# Reading a minibinder's interface, side chain by side chain

The starting design is a helical minibinder of 63 residues that lies across the strands and loops of its target, an MJ0042 family finger-like domain-containing protein from Actinomycetes.

Target sequence: MSTTNVGADDAPWVDGNALAGPLGEIMGTDLTVAELTCAGCRATRPLAAMRVFDRAPGLVARCPGCEDVVMRVVRTAGRVLVDLRGSLVLSLPVPTA

Starting binder: SLGRILIFIENYSEYFSPSEFVELFKEEGLIKELKEFLNDPKFSSRIPKDLVEELKKILKKLQ

A model of the two together, with the target as the first chain:
């Protein structure tokens, strides 16, 4: 009974690797193992498990459990803006040399 | 949609100069939507008039 984003009026989504890859390249660490605690439902899940929507400008990540926005990422020529208002904890790996 | 542009401006415009803002929309392929937004009073009246005028000025130079 799950939600399906294909073929409906809703925009399609992809998994959280759509964020983890690009941010990991910028930050120099493997974000595919990062974890995020949703402020809405308090569940902790891999960043890769988030549902990422291309809600131009930028990308919006939603919690797969409660559907709240957990992260919004906007990239410009000079910076990457990461809005974490929907996240309680973002647990990141320590970069390896 | 134009509603998403309004929400974006309301939340994030303080982090970008007007020039950076236009460049962001150019890189995202959204210049037509930004022009629509600025010329639709239902949306453009909800953001600072000075910002509307400056964005329009920059968009004219972009052409």
């Amino acid at each position: 009974m799950s939600t399906t984003n294909v073929g409906a009026d809703d925009a399609p989504w992809v998994d959280g690797n759509a964020l983890a890859g690009p941010l990991g390249e910028i930050m120099g660490t493997d974000l595919t193992v990062a974890e995020l605690t949703c402020a809405g439902c308090r569940a902790t899940r891999p960043l890769a498990a988030m549902r990422v929507f291309d809600r131009a400008p930028g990308l919006v990540a939603r919690c797969p459990g409660c559907e709240d926005v957990v992260m919004r990422v906007v990239r410009t020529a000079g910076r990457v803006l990461v809005d974490l208002r929907g996240s309680l904890v973002l647990s990141l790996p320590v970069p390896t040399a | 949609s134009l509603g998403r542009i309004l929400i974006f401006i309301e939340n994030y415009s303080e982090y970008f100069s007007p020039s950076e803002f236009v460049e962001l929309f150019k890189e995202e392929g959204l210049i037509k939507e930004l022009k629509e937004f600025l010329n639709d009073p239902k949306f453009s009246s909800r953001i600072p008039k000075d910002l509307v005028e400056e964005l329009k000025k920059i968009l004219k130079k972009l052409q």

On the binder's first helix, Phe8 touches target Pro57 and Val74, while Tyr12 and Tyr15 meet target Leu81. Binder Leu24, Phe25, Glu28 and Leu30, from the next two helices, gather around the target loop that carries Pro57.

All structures and substitution effects here are computed predictions, not measurements. Each candidate is made from the best design so far and compared with it.

## The first helix against the strands

What does Y12K do to a tyrosine that touches target Arg72 and Leu81 and hydrogen-bonds to Asp83? Predicted affinity is lower, so the substitution is dropped. No reliable pose emerges, but lysine probably suffers from losing the ring and bringing positive charge near Arg72.

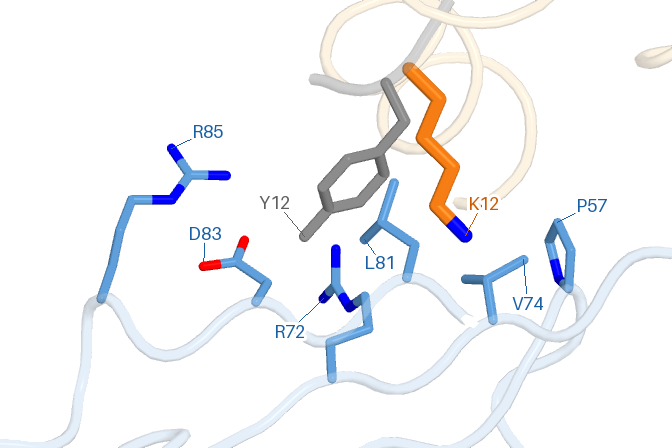
Y12K laid onto the earlier pose, with the old side chain gray, the new one orange, and target residues including Arg72, Leu81 and Asp83 blue. These views use one predicted model apiece and draw its polar contacts as dashes; the text goes by what most predictions agree on, which may be fewer bonds.

How about Y12F, which keeps that ring and removes the hydroxyl bonded to target Asp83? This candidate is a better predicted binder, and Phe12 is carried forward. The pose shifts, setting the ring against target Arg72, Val73 and Val74. Binder Arg4 gains a salt bridge to target Asp54, while binder Glu28 moves clear of that acid. Some hydrogen bonds are lost, but a more hydrophobic fit along the strand may outweigh them.

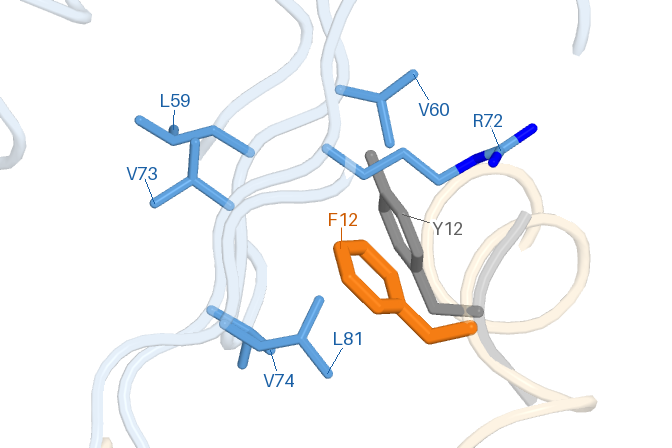
Y12F with the old binder laid onto the new pose, beside target Arg72, Val73 and Val74.

## Around the target's proline loop

Binder Leu24 rests against target Pro57, Val74 and Thr76, whereas Lys42 has no steady partner on the target. What happens with L24T and K42N together? The pair is predicted to diminish binding sharply and is set aside. The binder's placement becomes uncertain. Shrinking a leucine in a largely nonpolar patch is the likelier cause, though neither change is tested alone.

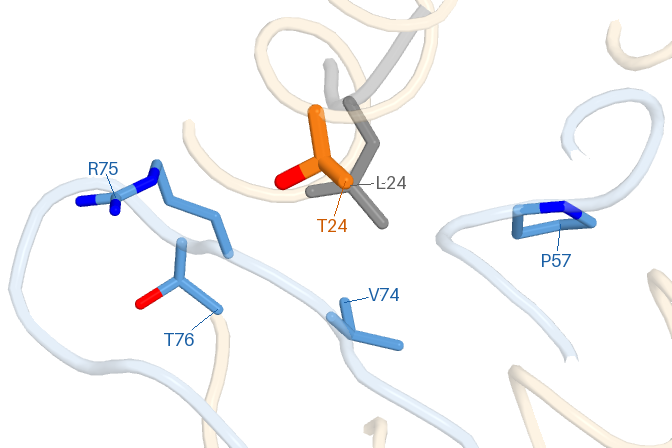
L24T beside target Pro57, Val74 and Thr76.

What follows from L30Q, which puts an amide where leucine touches target Ala56 and Pro57? Predicted affinity is much higher, and Gln30 joins the best design so far. It keeps only the Ala56 contact, while binder Arg4 now also reaches target Phe53. A polar side chain may suit this loop edge, but the contacts do not explain so large a gain.

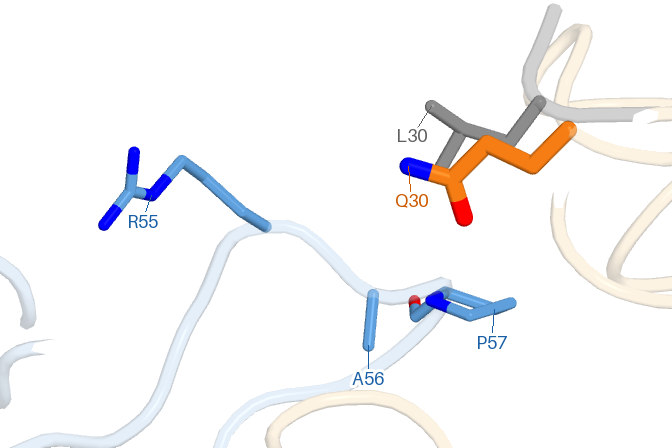
L30Q next to target Arg55, Ala56 and Pro57.

Binder Arg4 now hydrogen-bonds to the backbone of target Ala11, Pro12 and Asp54 and pairs with Asp54's charge, though it also lies near positive Arg55. How does R4N fare? It gives a far poorer predicted binder, and arginine stays. There is no dependable pose, and losing the salt bridge is a plausible cost in this sequence.

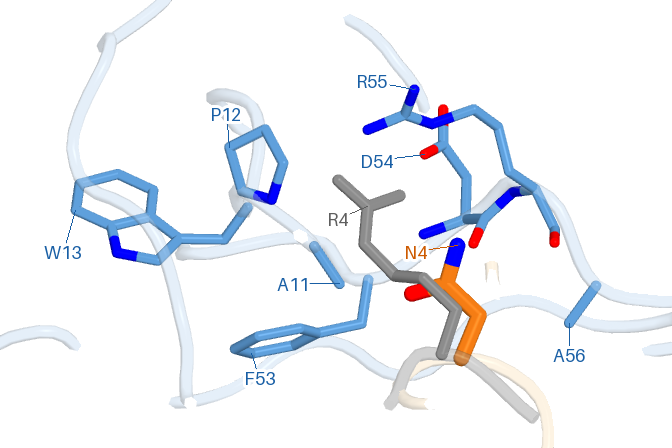
R4N laid onto the earlier pose, among target Pro12, Phe53, Asp54 and Arg55.

What does F16I do in the binder loop, where phenylalanine covers target Val74 and Thr76? The predicted effect is strongly negative, so Phe16 remains. The complex cannot be modelled with confidence. Isoleucine is also hydrophobic, which suggests that the ring's flat shape matters.

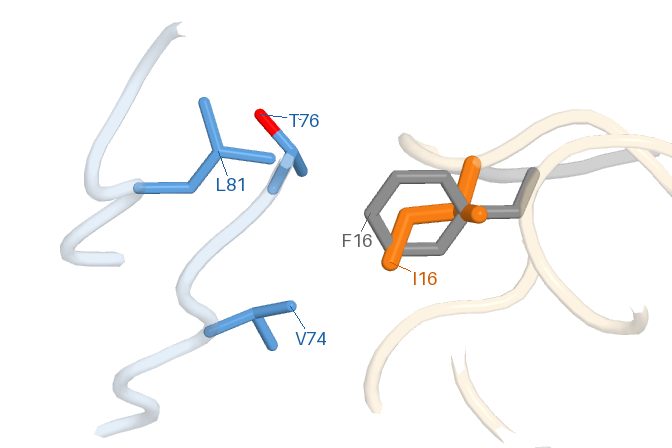
F16I near target Val74, Thr76 and Leu81.

And F25L, at a ring whose only target partner is Pro57? Predicted affinity falls steeply, and the candidate is dropped. It has no clear docking position. Aromatic rings often stack well against proline, and this one may also brace the binder's own helices.

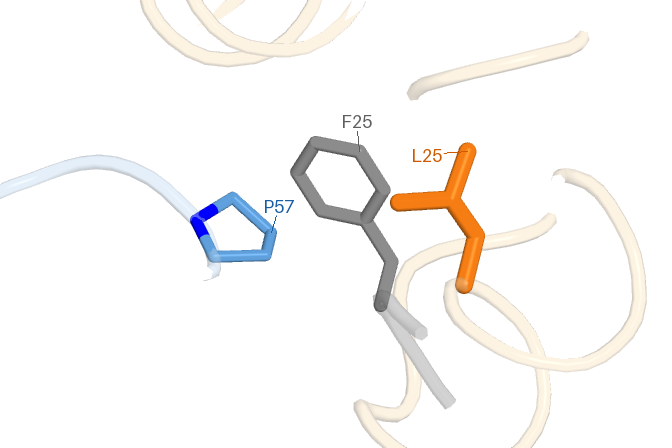
F25L beside target Pro57.

## The binder's N-terminus and hydrophobic face

Binder Ser1 only grazes target Ala11, so what comes of S1K? The candidate is a poorer predicted binder, and serine is retained. Lysine finds no lasting partner on the target, and the contacts leave the decline unexplained.

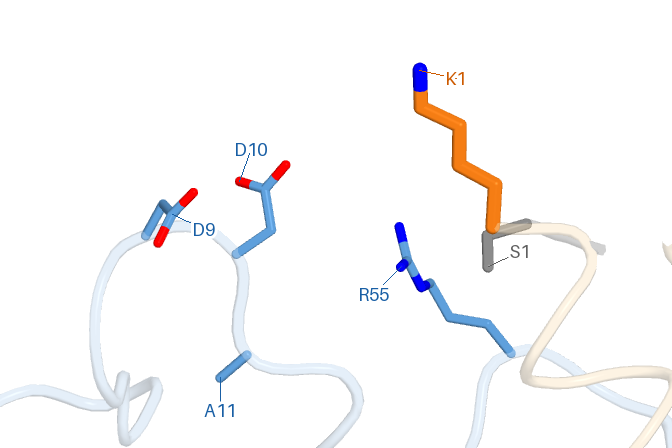
S1K with target Asp9, Asp10, Ala11 and Arg55.

What if I7R and F16M arrive together, replacing an isoleucine against target Phe53 and Val60 and the ring over target Val74 and Thr76? They are predicted to diminish binding greatly, and neither is kept. No trustworthy pose results. Either a charge on a nonpolar patch or a flexible chain in place of the ring could be responsible.

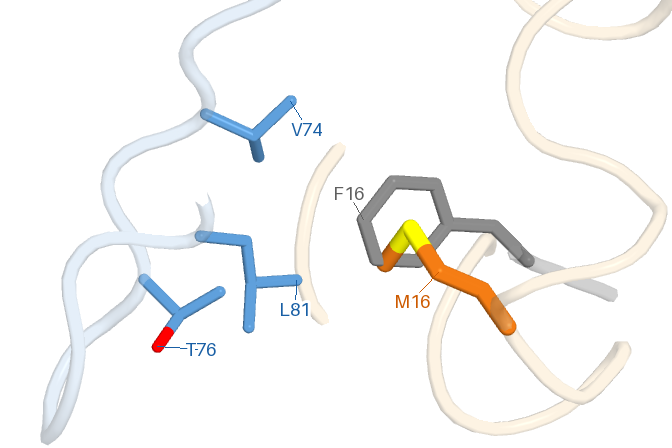
F16M near target Val74, Thr76 and Leu81.

Binder Glu14 forms salt bridges with target Arg72 and Arg85 while lying near acidic Asp83, and binder Leu24 sits among target Pro57, Val74 and Thr76. How do E14N and L24F fare together? Predicted affinity is far lower, so both are discarded. With the pose unresolved, lost charge pairing and crowding by the larger ring are both possible explanations.

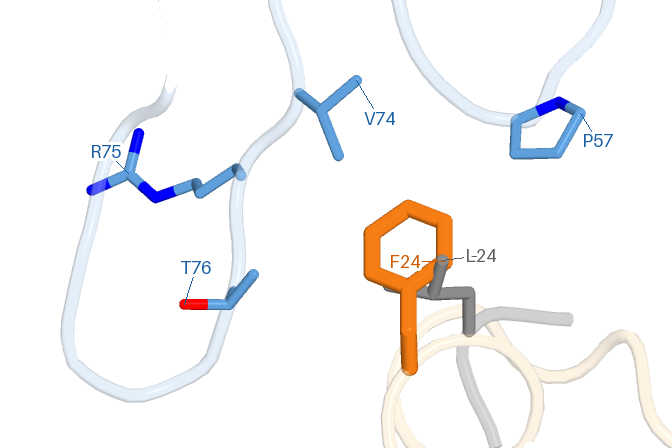
L24F among target Pro57, Val74 and Thr76.

What about G3R with F8Y, where the glycine brushes target Ala11 and the phenylalanine lies along target Ala56, Pro57, Gly58 and Val74? The result is a much poorer predicted binder, which goes no further. Its orientation is uncertain. The added hydroxyl may fit badly against the loop, or arginine may need more room than glycine leaves.

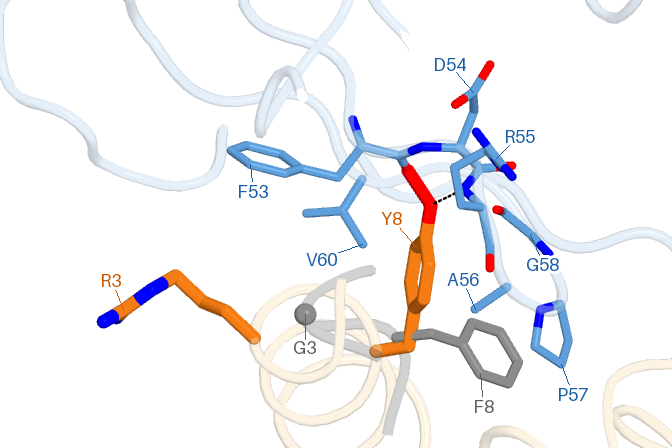
F8Y and G3R with the target stretch from Phe53 to Gly58.

How does F16W, a larger ring at the contact with target Val74 and Thr76, compare? The predicted effect is heavily negative, and phenylalanine stays. No convincing pose is available, but alongside the isoleucine result, this suggests a site sensitive to both size and shape.

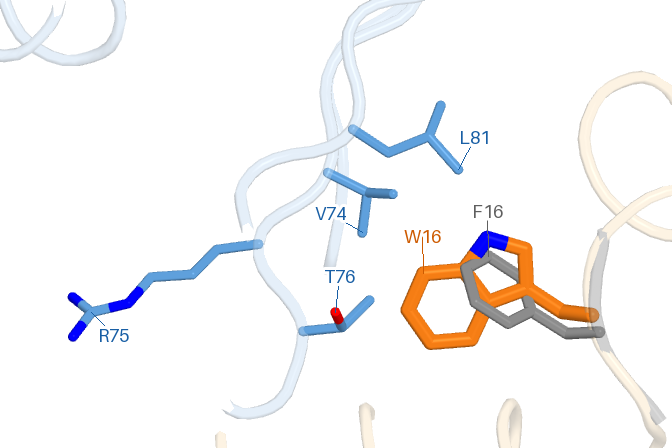
F16W laid onto the earlier pose, near target Val74, Thr76 and Leu81.

## Near target Phe53 and the N-terminal stretch

What happens when R4N is combined with E28R, changing both the arginine paired with target Asp54 and a glutamate touching target Pro57? The combination is predicted to boost binding, and both substitutions are carried forward. Asn4 hydrogen-bonds to the backbone of target Pro12, Asp54 and Arg55, and binder Gln30 gains a bond to Arg55's backbone.

Since R4N alone fares badly in the same parent, E28R makes the difference when Asn4 is present. Arg28 simply touches Pro57 as glutamate does, so its contacts do not say why. It may restore positive charge in the broader neighborhood of target Asp54.

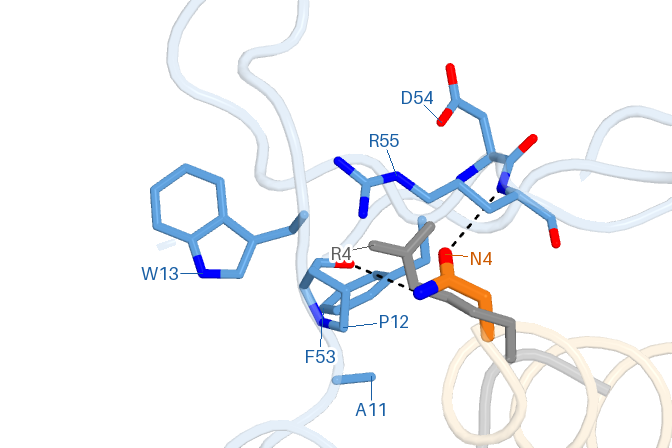
R4N among target Pro12, Phe53, Asp54 and Arg55.

Binder Ser1 now meets target Pro12 and Arg55, and binder Ile7 nestles against target Ala8, Phe53 and Val60. What do S1P and I7F do? Predicted affinity drops a long way, and the pair is rejected. The pose shifts: Pro1 has no steady contact, Phe7 meets target Phe53, Arg55 and Val60, and binder Asn4 loses its bonds to target Pro12 and Asp54. The bulkier ring may displace the helix, though proline could contribute.

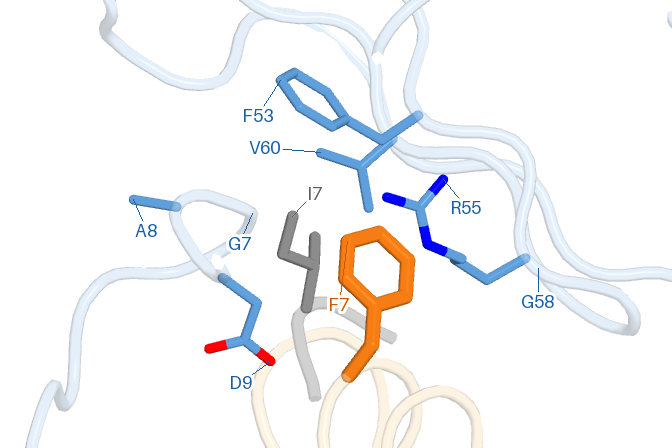
I7F near target Ala8, Phe53, Arg55 and Val60.

Neither Phe21 nor Phe43 of the binder touches the target consistently, so what is the effect of F21L with F43Y? Predicted affinity is about the same, and the best design so far stands. The new side chains also make no steady contact, which probably explains the tolerance.

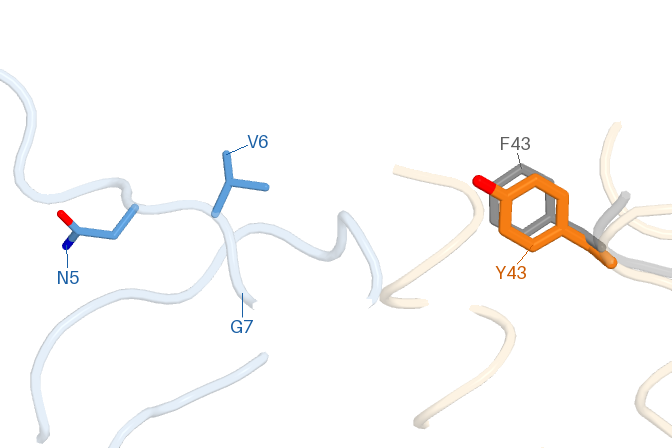
F43Y with target Asn5, Val6 and Gly7.

## Along target Arg72, Asp83 and Arg85

What does F12E do, placing an acid where the ring meets target Arg72, Val73 and Val74? It is predicted to diminish binding severely, so Phe12 stays. Glu12 forms a salt bridge with Arg72 but loses both valines, and binder Tyr15 no longer rests against target Leu81 and Asp83. The charge pair apparently cannot replace the ring's nonpolar contact.

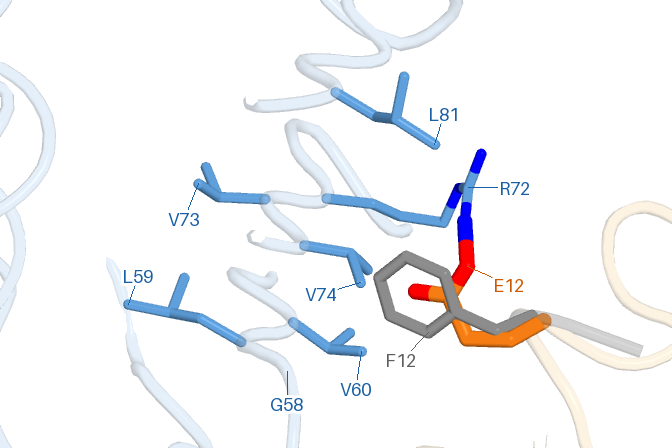
F12E beside target Arg72, Val73 and Val74.

Binder Asn11 touches target Val60 and hydrogen-bonds to Arg72, while binder Glu14 pairs with target Arg85 near Asp83. How do N11L and E14Q fare? They make a far poorer predicted binder and are not adopted. The candidate has no well-defined pose. Leucine's side chain cannot hydrogen-bond and glutamine cannot form a salt bridge, so either loss may matter.

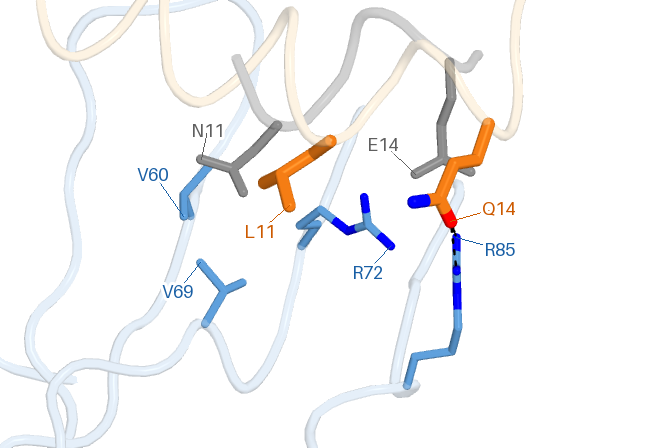
N11L and E14Q with target Val60, Val69, Arg72 and Arg85.

What of I5A with Y15V, where the isoleucine skims target Arg55 and Ala56, and the tyrosine leans on target Leu81 and hydrogen-bonds to Asp83 and Arg85? The predicted effect is large and negative, and both are dropped. The binder cannot be placed reliably. Valine lacks tyrosine's reach and hydroxyl, a likely cost, although alanine could also loosen the binder's core.

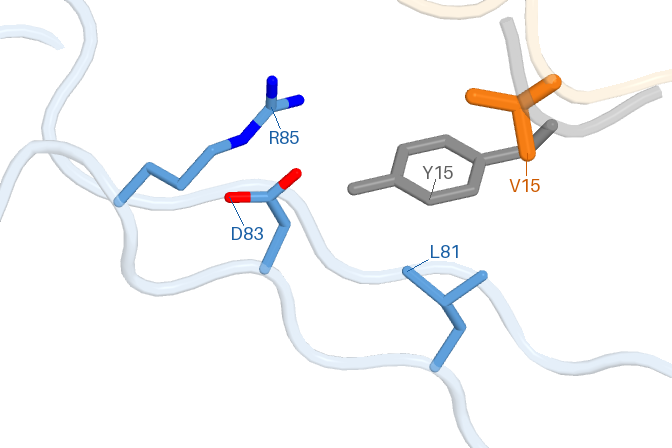
Y15V laid onto the earlier pose, beside target Leu81, Asp83 and Arg85.

## The interface as a whole

The best design of the series carries R4N, Y12F, E28R and L30Q, and is a far better predicted binder than the start.

Its sequence: SLGNILIFIENFSEYFSPSEFVELFKERGQIKELKEFLNDPKFSSRIPKDLVEELKKILKKLQ

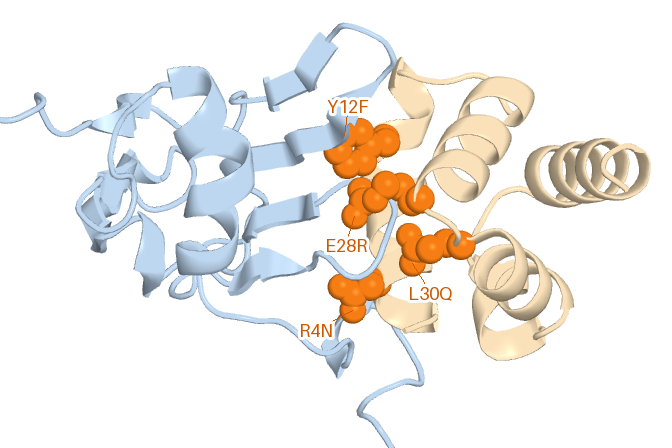
The whole final complex, with the target pale blue, the binder pale orange and the side chains that differ from the start as orange spheres.

The predictions favor a closely fitted hydrophobic center. Single substitutions support phenylalanine at binder position 12 along target Arg72 to Val74, at 16 over target Val74 and Thr76, and at 25 against target Pro57. Binder Ile7, Phe8 and Leu24 extend this surface and look worth keeping, although they are only changed in pairs.

Around that center, the predictions favor polar side chains: glutamine at binder position 30 and asparagine at 4 bonding to the target's backbone, provided Asn4 comes with Arg28. Binder Asn11, Glu14 and Tyr15 supply partners for target Arg72, Asp83 and Arg85, again on evidence from paired substitutions.

For higher predicted affinity, avoid a charge at binder position 12, isoleucine or tryptophan at 16, leucine at 25 and lysine at 1. At the center, the modelled interface asks for a particular shape as well as hydrophobicity.